The target is a dehydrogenase from Burkholderiales.

Its sequence: MRYMIIVKASPESEAEAPPDPSMMSAMRAYHAELASAGVLLDFNGLRATRHGWRIEYGADDRRTVTDGPFAETHELIAGYTLIQVRTREEALEWSKRYPNPRSAGSRCAIEVRRVFEMEDLAPGSSIDR

The starting design, a 92-residue minibinder: SSREMAELKRYLRRALDEIERRLGDSPSPDDLYEVLRLLGRAVKRTKEEFRGTPEEPEANEFIKILEAAALAVYTDAEGLARALRKLRRAVR

A model of the two together, with the target as the first chain:
Amino acid sequence: MRYMIIVKASPESEAEAPPDPSMMSAMRAYHAELASAGVLLDFNGLRATRHGWRIEYGADDRRTVTDGPFAETHELIAGYTLIQVRTREEALEWSKRYPNPRSAGSRCAIEVRRVFEMEDLAPGSSIDR
Amino acid sequence: SSREMAELKRYLRRALDEIERRLGDSPSPDDLYEVLRLLGRAVKRTKEEFRGTPEEPEANEFIKILEAAALAVYTDAEGLARALRKLRRAVR
Repeated sequence: MRYMIIVKASPESEAEAPPDPSMMSAMRAYHAELASAGVLLDFNGLRATRHGWRIEYGADDRRTVTDGPFAETHELIAGYTLIQVRTREEALEWSKRYPNPRSAGSRCAIEVRRVFEMEDLAPGSSIDR
Repeated sequence: SSREMAELKRYLRRALDEIERRLGDSPSPDDLYEVLRLLGRAVKRTKEEFRGTPEEPEANEFIKILEAAALAVYTDAEGLARALRKLRRAVR
């Protein structure tokens, strides 16, 4: 089972403020533990949305490209960690250990989502399988 | 099987070659990130491929070295180098 741990953006991450050294150390230690346990598949930080764009598909299938920055930081992502575990409970326990990404007193969150497997997309498949 | 163990050892030798190339003279933060990813994948593959097999005791020796290497990437360059040399000898 694969899970994506998604770090939500904050005003600090959108400004690309220098990270707190103690938070960076905690993040490196966490990812080393994931790697040591053999559950780490990938992880990265993402640049602020001013470096990105959106492509929107209209009713007539027109494509509109809108450059960042984007305003709704709580809906934006700042990073991800992809893990592979044996059970949902393992993913939950790993996610609870995720270091607090908060800097400078801003509220922050992580969101944990299960990744589709190709067998979940097959015709007649069951999600409960 | 001895064939699957030989294939793992070839994989580990290729991973070691890339890890050592990235560590080189003065690894960047990006190099350390890639080294950690390679070590994590090696732990995962070695654990999963040999769980419950006759080769599991030999695989557990590699896993112990790989786990120590992963924990050392950011904090103990000498410990990392020792673990990698030990792994290189073990997978010849």

Structures and binding effects alike are computed, not measured, and may be mistaken.

We begin with tyrosine in place of Ala70, in the binder's third helix, and the calculation disfavors it. Neither this mutant nor the start settles reliably on the target, so contacts cannot tell us why. The start remains our working design.

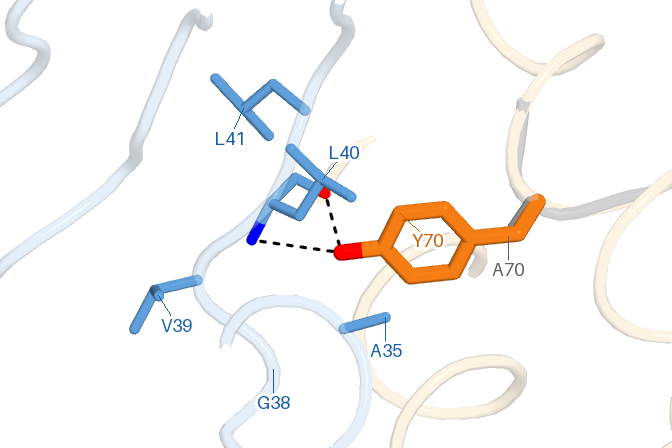
Tyrosine (orange) in place of Ala70 (gray), with the old binder overlaid on the new pose and target Ala35, Gly38 and Leu40 in blue. In every panel, a dashed line is a polar contact in that particular model; the text counts only contacts that most of the models share.

Asparagine in place of Ala70 is also disfavored. This side chain is smaller and more polar than tyrosine, but the binder's placement is still too uncertain to interpret.

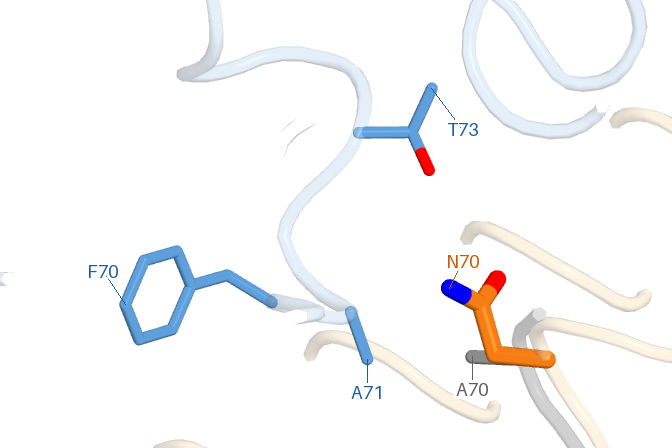
Asparagine in place of Ala70, with the old binder overlaid on the new pose, near target Phe70, Ala71 and Thr73.

Lysine in place of Arg37, in the binder's second helix, is favored by the calculation. We now have a credible complex, in which the lysine lies against target Asp42 and Phe43 and forms a salt bridge with the aspartate. Arginine is positive too, so the advantage may lie in how lysine's smaller tip fits this strand. Lys37 enters the working design.

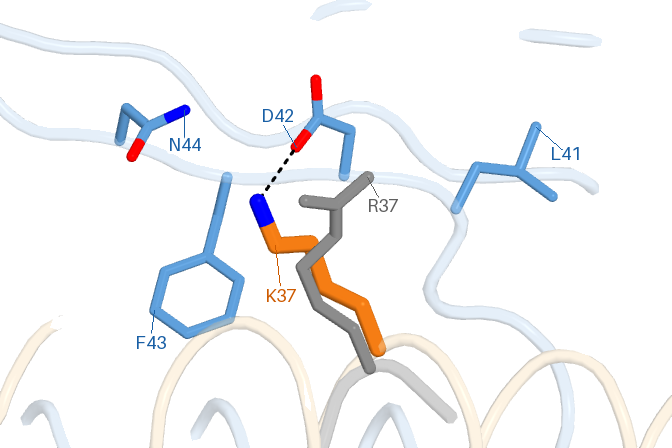
Lysine in place of Arg37, beside target Asp42, Phe43 and Asn44.

With leucine in place of Gly40, the mutant is disfavored. The glycine just grazes target Ala35, Gly38 and Leu40, and with leucine the binder loses its defined position. Probably the helix passes too close to the target here to admit a bulky side chain.

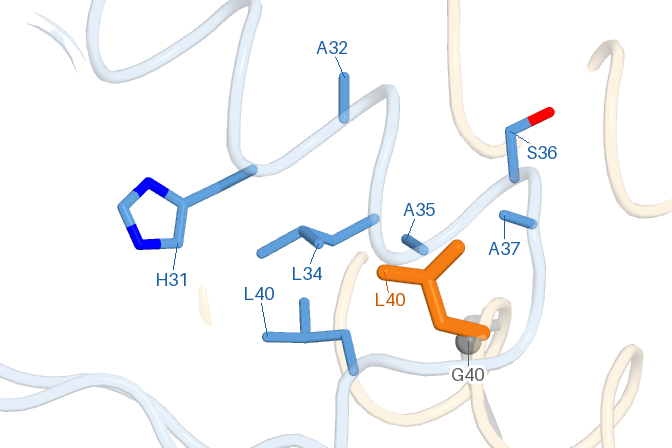
Leucine in place of Gly40, overlaid on the earlier pose near target Ala35 and Leu40.

Tryptophan in place of Ala70 is strongly disfavored. In the working design, the alanine's methyl group rests on Ala35 and Ser36 of a target helix. With tryptophan no dependable arrangement emerges, which suggests that its double ring cannot fit between the helices.

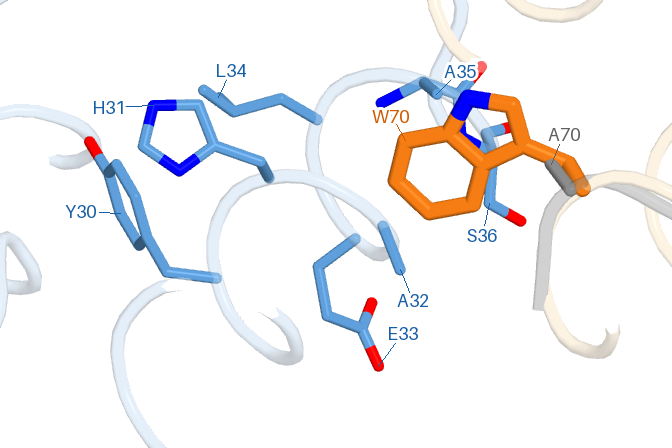
Tryptophan in place of Ala70, overlaid on the earlier pose near target Ala32, Ala35 and Ser36.

Lysine in place of Arg41, in the second helix, leaves the calculation indifferent. The arginine hydrogen-bonds to the backbone of target Leu41, a residue the lysine hardly reaches. Binder Leu71 gains a contact with target Glu33, perhaps offsetting the loss. Arg41 stays.

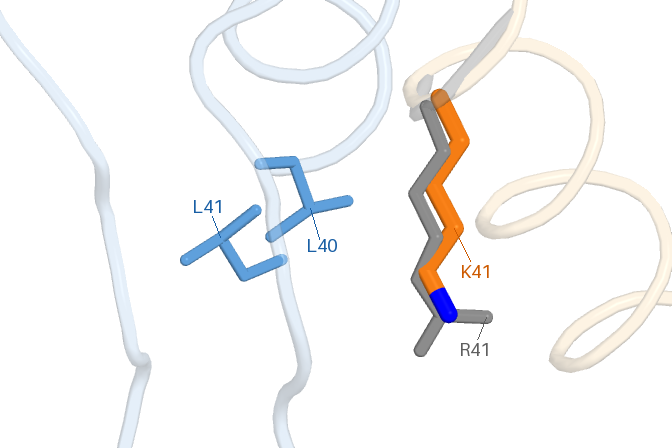
Lysine in place of Arg41, beside target Leu40 and Leu41.

Glycine in place of Glu67, in the third helix, is strongly favored. Where the glutamate leaned on target Ser36, the glycine hydrogen-bonds to it through the backbone. Elsewhere, binder Tyr33 gains hydrogen bonds to target Asp42, Asn44 and the backbone of Phe43. Removing a long, charged side chain may let the whole binder seat better, so we should not credit any single bond. Gly67 is carried forward.

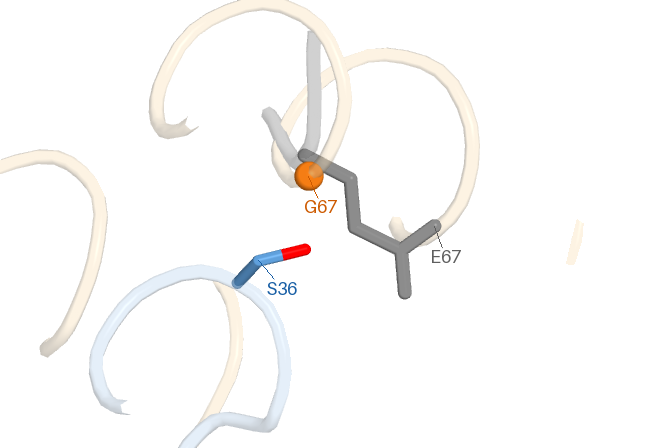
Glycine in place of Glu67, beside target Ser36.

Arginine in place of Lys47, in the second helix, makes little difference. Either side chain donates a hydrogen bond to the backbone of target Ala37, so the two seem to do the same job. The working design keeps lysine.

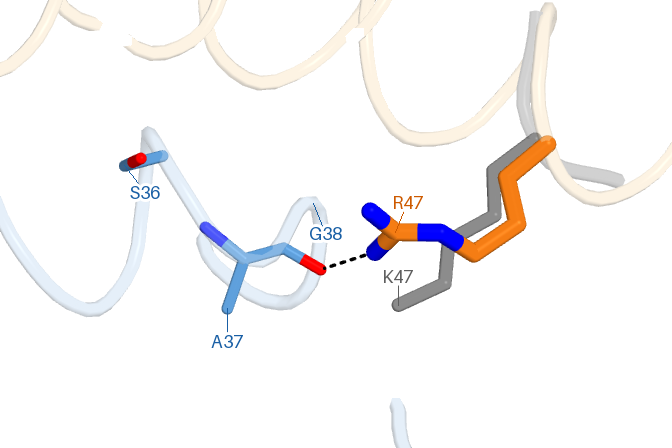
Arginine in place of Lys47, near target Ser36, Ala37 and Gly38.

Next comes leucine in place of Lys44, on the same helix, and the calculation favors it. The lysine lies against target Gly38, Leu41 and Gln84 and hydrogen-bonds to the glutamine. Leucine keeps those neighbors and gives up the bond. A plausible reading is that this partly nonpolar patch is better off without a charge pressed into it. Leu44 joins the working design.

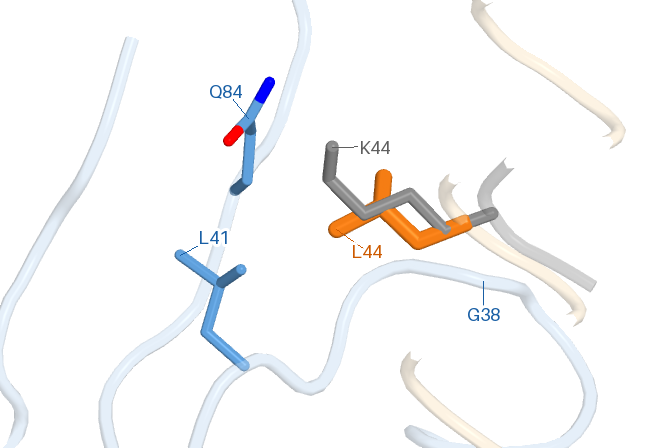
Leucine in place of Lys44, with target Gly38, Leu41 and Gln84.

Methionine in place of Ala70 is heavily disfavored. The alanine's close fit against target Ala35 and Ser36 gives way to a complex the calculation cannot pin down. Even a flexible, unbranched side chain appears too large for this spot.

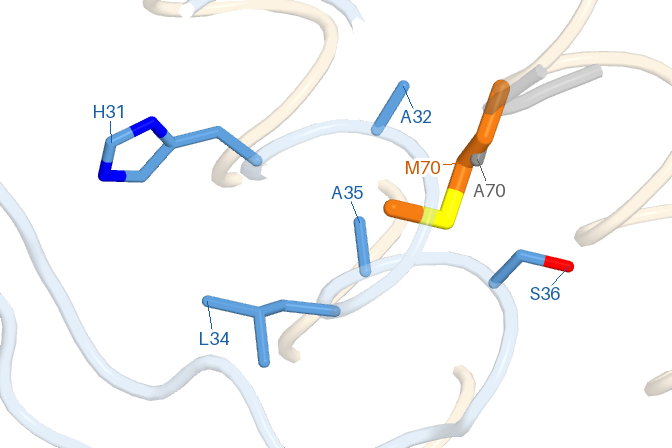
Methionine in place of Ala70, overlaid on the earlier pose near target Ala35 and Ser36.

What about glycine in place of Ala70? It too is disfavored. The packing against target Ala35 and Ser36 disappears, leaving a faint touch on target Ala32. Alanine seems just large enough to fill the gap, and it also supports a helix better than glycine does.

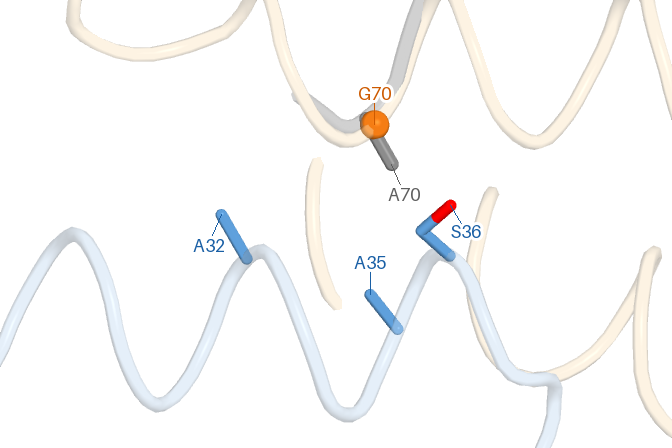
Glycine in place of Ala70, with target Ala32, Ala35 and Ser36.

Leucine in place of Lys47 is disfavored by a wide margin. In the current working design, the lysine touches target Gly38 and hydrogen-bonds to the backbone there and at Ala37. Leucine's side chain cannot donate such bonds and finds no lasting contact. Binder Leu44 also loses target Leu41, and binder Gly67 loses its bond to target Ser36, so the cost may reflect a wider disturbance of the interface.

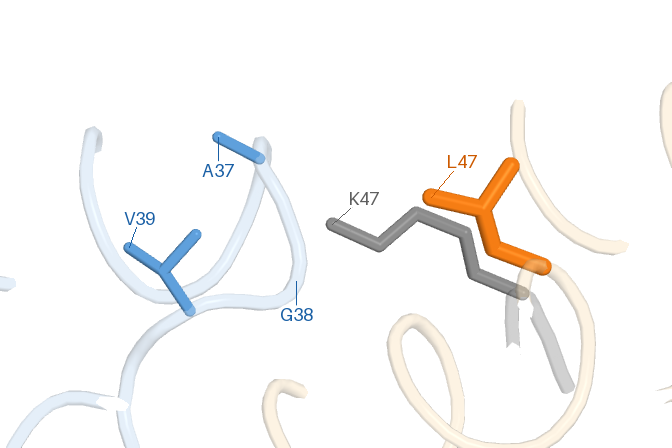
Leucine in place of Lys47, near target Ala37, Gly38 and Val39.

Tyrosine in place of Arg51, in the loop after the second helix, is disfavored. The arginine sits against target Arg86, bringing like charges together. Tyrosine keeps the contact and removes the repulsion, which sounds helpful, so the contacts do not explain this result.

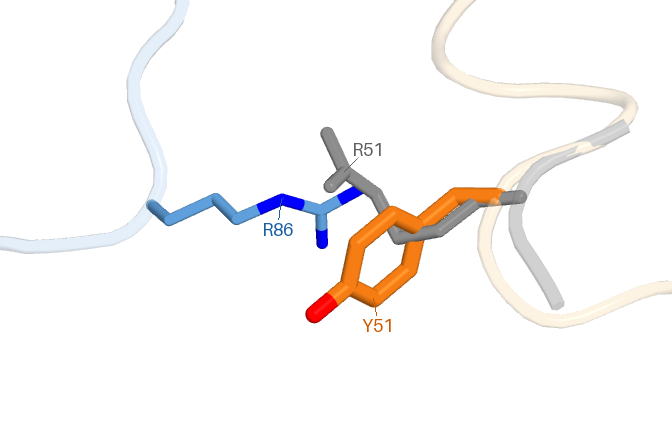
Tyrosine in place of Arg51, beside target Arg86.

Glutamine in place of Leu71, in the third helix, is neither favored nor disfavored. The leucine covers target Ala32, Glu33 and Ser36, while glutamine meets only the serine, and binder Gly67 loses its hydrogen bond to that residue. Those interactions look dispensable, though Leu71 is retained.

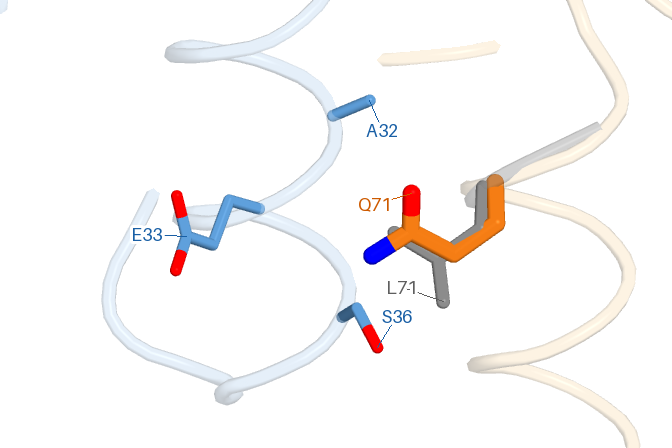
Glutamine in place of Leu71, with target Ala32, Glu33 and Ser36.

With aspartate in place of Tyr33, in the second helix, the mutant is favored. Aspartate still touches target Phe43, but lacks the tyrosine's hydrogen bonds to that residue's backbone and to target Asn44. Binder Lys37 now bonds to Asn44, and binder Arg41 settles against target Leu41. Meanwhile, binder Gly67 loses its bond to target Ser36, and binder Leu71 parts from target Glu33. The smaller, acidic residue may help position the nearby positive side chains along the target strand, outweighing those losses. We carry Asp33 forward.

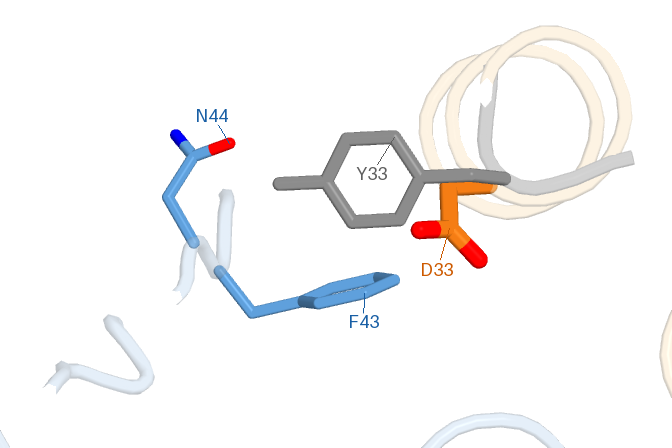
Aspartate in place of Tyr33, beside target Phe43 and Asn44.

Alanine in place of Arg51 comes out about even. It ends both the packing and the like-charge encounter with target Arg86, while binder Glu48 trades its salt bridge to that arginine for a hydrogen bond to target Gln84. Gains and losses may cancel, and Arg51 remains.

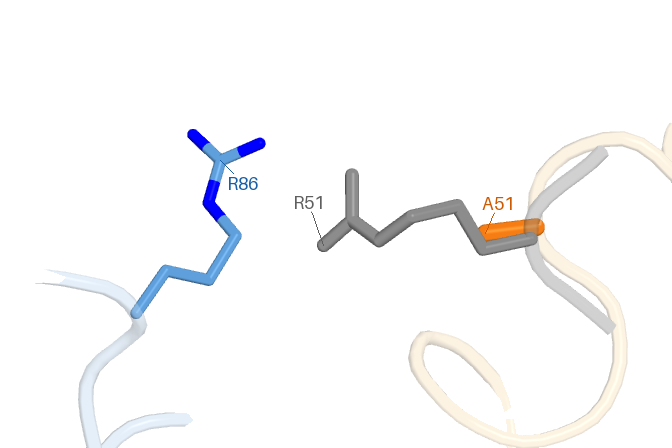
Alanine in place of Arg51, near target Arg86.

Glycine in place of Leu44 is essentially neutral. The leucine's packing against target Gly38, Leu41 and Gln84 shrinks to a light brush with Gly38. This suggests that leucine's earlier advantage came more from removing lysine than from adding a hydrophobic contact. The working design keeps Leu44.

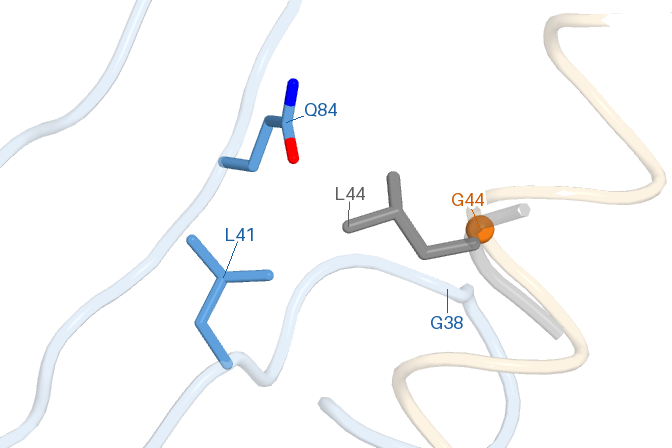
Glycine in place of Leu44, with target Gly38, Leu41 and Gln84.

For threonine in place of Lys47, the calculation shows no real preference. The hydrogen bond to the backbone of target Ala37 goes, threonine makes no persistent contact, and binder Glu48 loses its salt bridge to target Arg86. So the lysine's bond is not essential in this design, and its loss alone may not explain the leucine mutant, which was made before Asp33 came in. Lys47 stays.

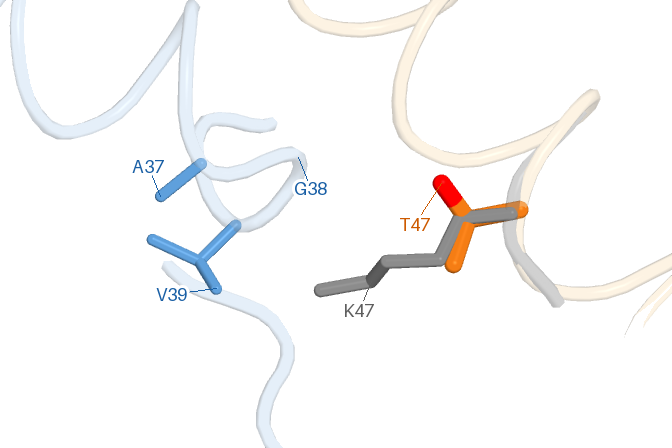
Threonine in place of Lys47, near target Ala37, Gly38 and Val39.

Alanine in place of Gly79, in the fourth helix, leaves the prediction about where it was. Neither residue keeps up any contact with the target, which probably explains the indifference. The substitution is not retained.

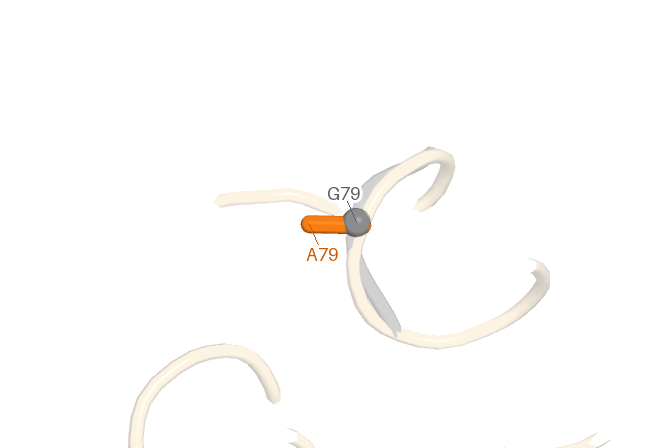
Alanine in place of Gly79, with no target residue close enough to draw.

The best design overall is strongly favored over the start. It has aspartate in place of Tyr33, lysine in place of Arg37, leucine in place of Lys44 and glycine in place of Glu67, and its interface is confidently predicted.

Its sequence: SSREMAELKRYLRRALDEIERRLGDSPSPDDLDEVLKLLGRAVLRTKEEFRGTPEEPEANEFIKILGAAALAVYTDAEGLARALRKLRRAVR

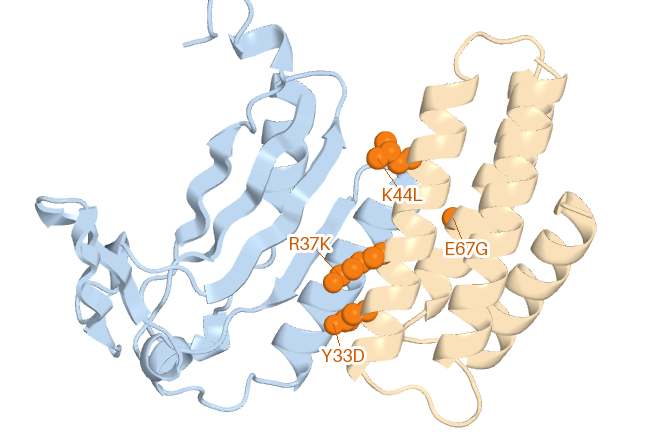
The whole final complex, target in pale blue and binder in pale orange, with side chains that differ from the start as orange spheres.

So what does this target want? The predictions favor a binder whose second helix presents positive side chains to the target strand from Leu41 to Asn44. Binder Lys37 and Arg41 both pair with target Asp42 and hydrogen-bond to the strand's backbone. Lysine is preferred to arginine at position 37, either serves at 41, and aspartate is preferred to tyrosine at 33. Position 44 does better uncharged, with leucine and glycine about equal. At 47, lysine or arginine reaches the target backbone and threonine is tolerated, but leucine is one to avoid, as is tyrosine at 51.

Other modelled contacts are untested by substitution. Binder Leu36 nestles among target His31, Ala32, Ala35, Leu40 and Phe43, binder Val43 meets target Gly38, binder Glu48 pairs with target Arg86, and binder Tyr74 rests on target Arg28.

Above all, the predictions favor small residues where the binder passes target Ala35 and Ser36: glycine at 40 and 67, and alanine at 70. Neighboring position 71 accepts leucine or glutamine, but at those three positions every larger side chain examined is disfavored, and at 70 so is going smaller.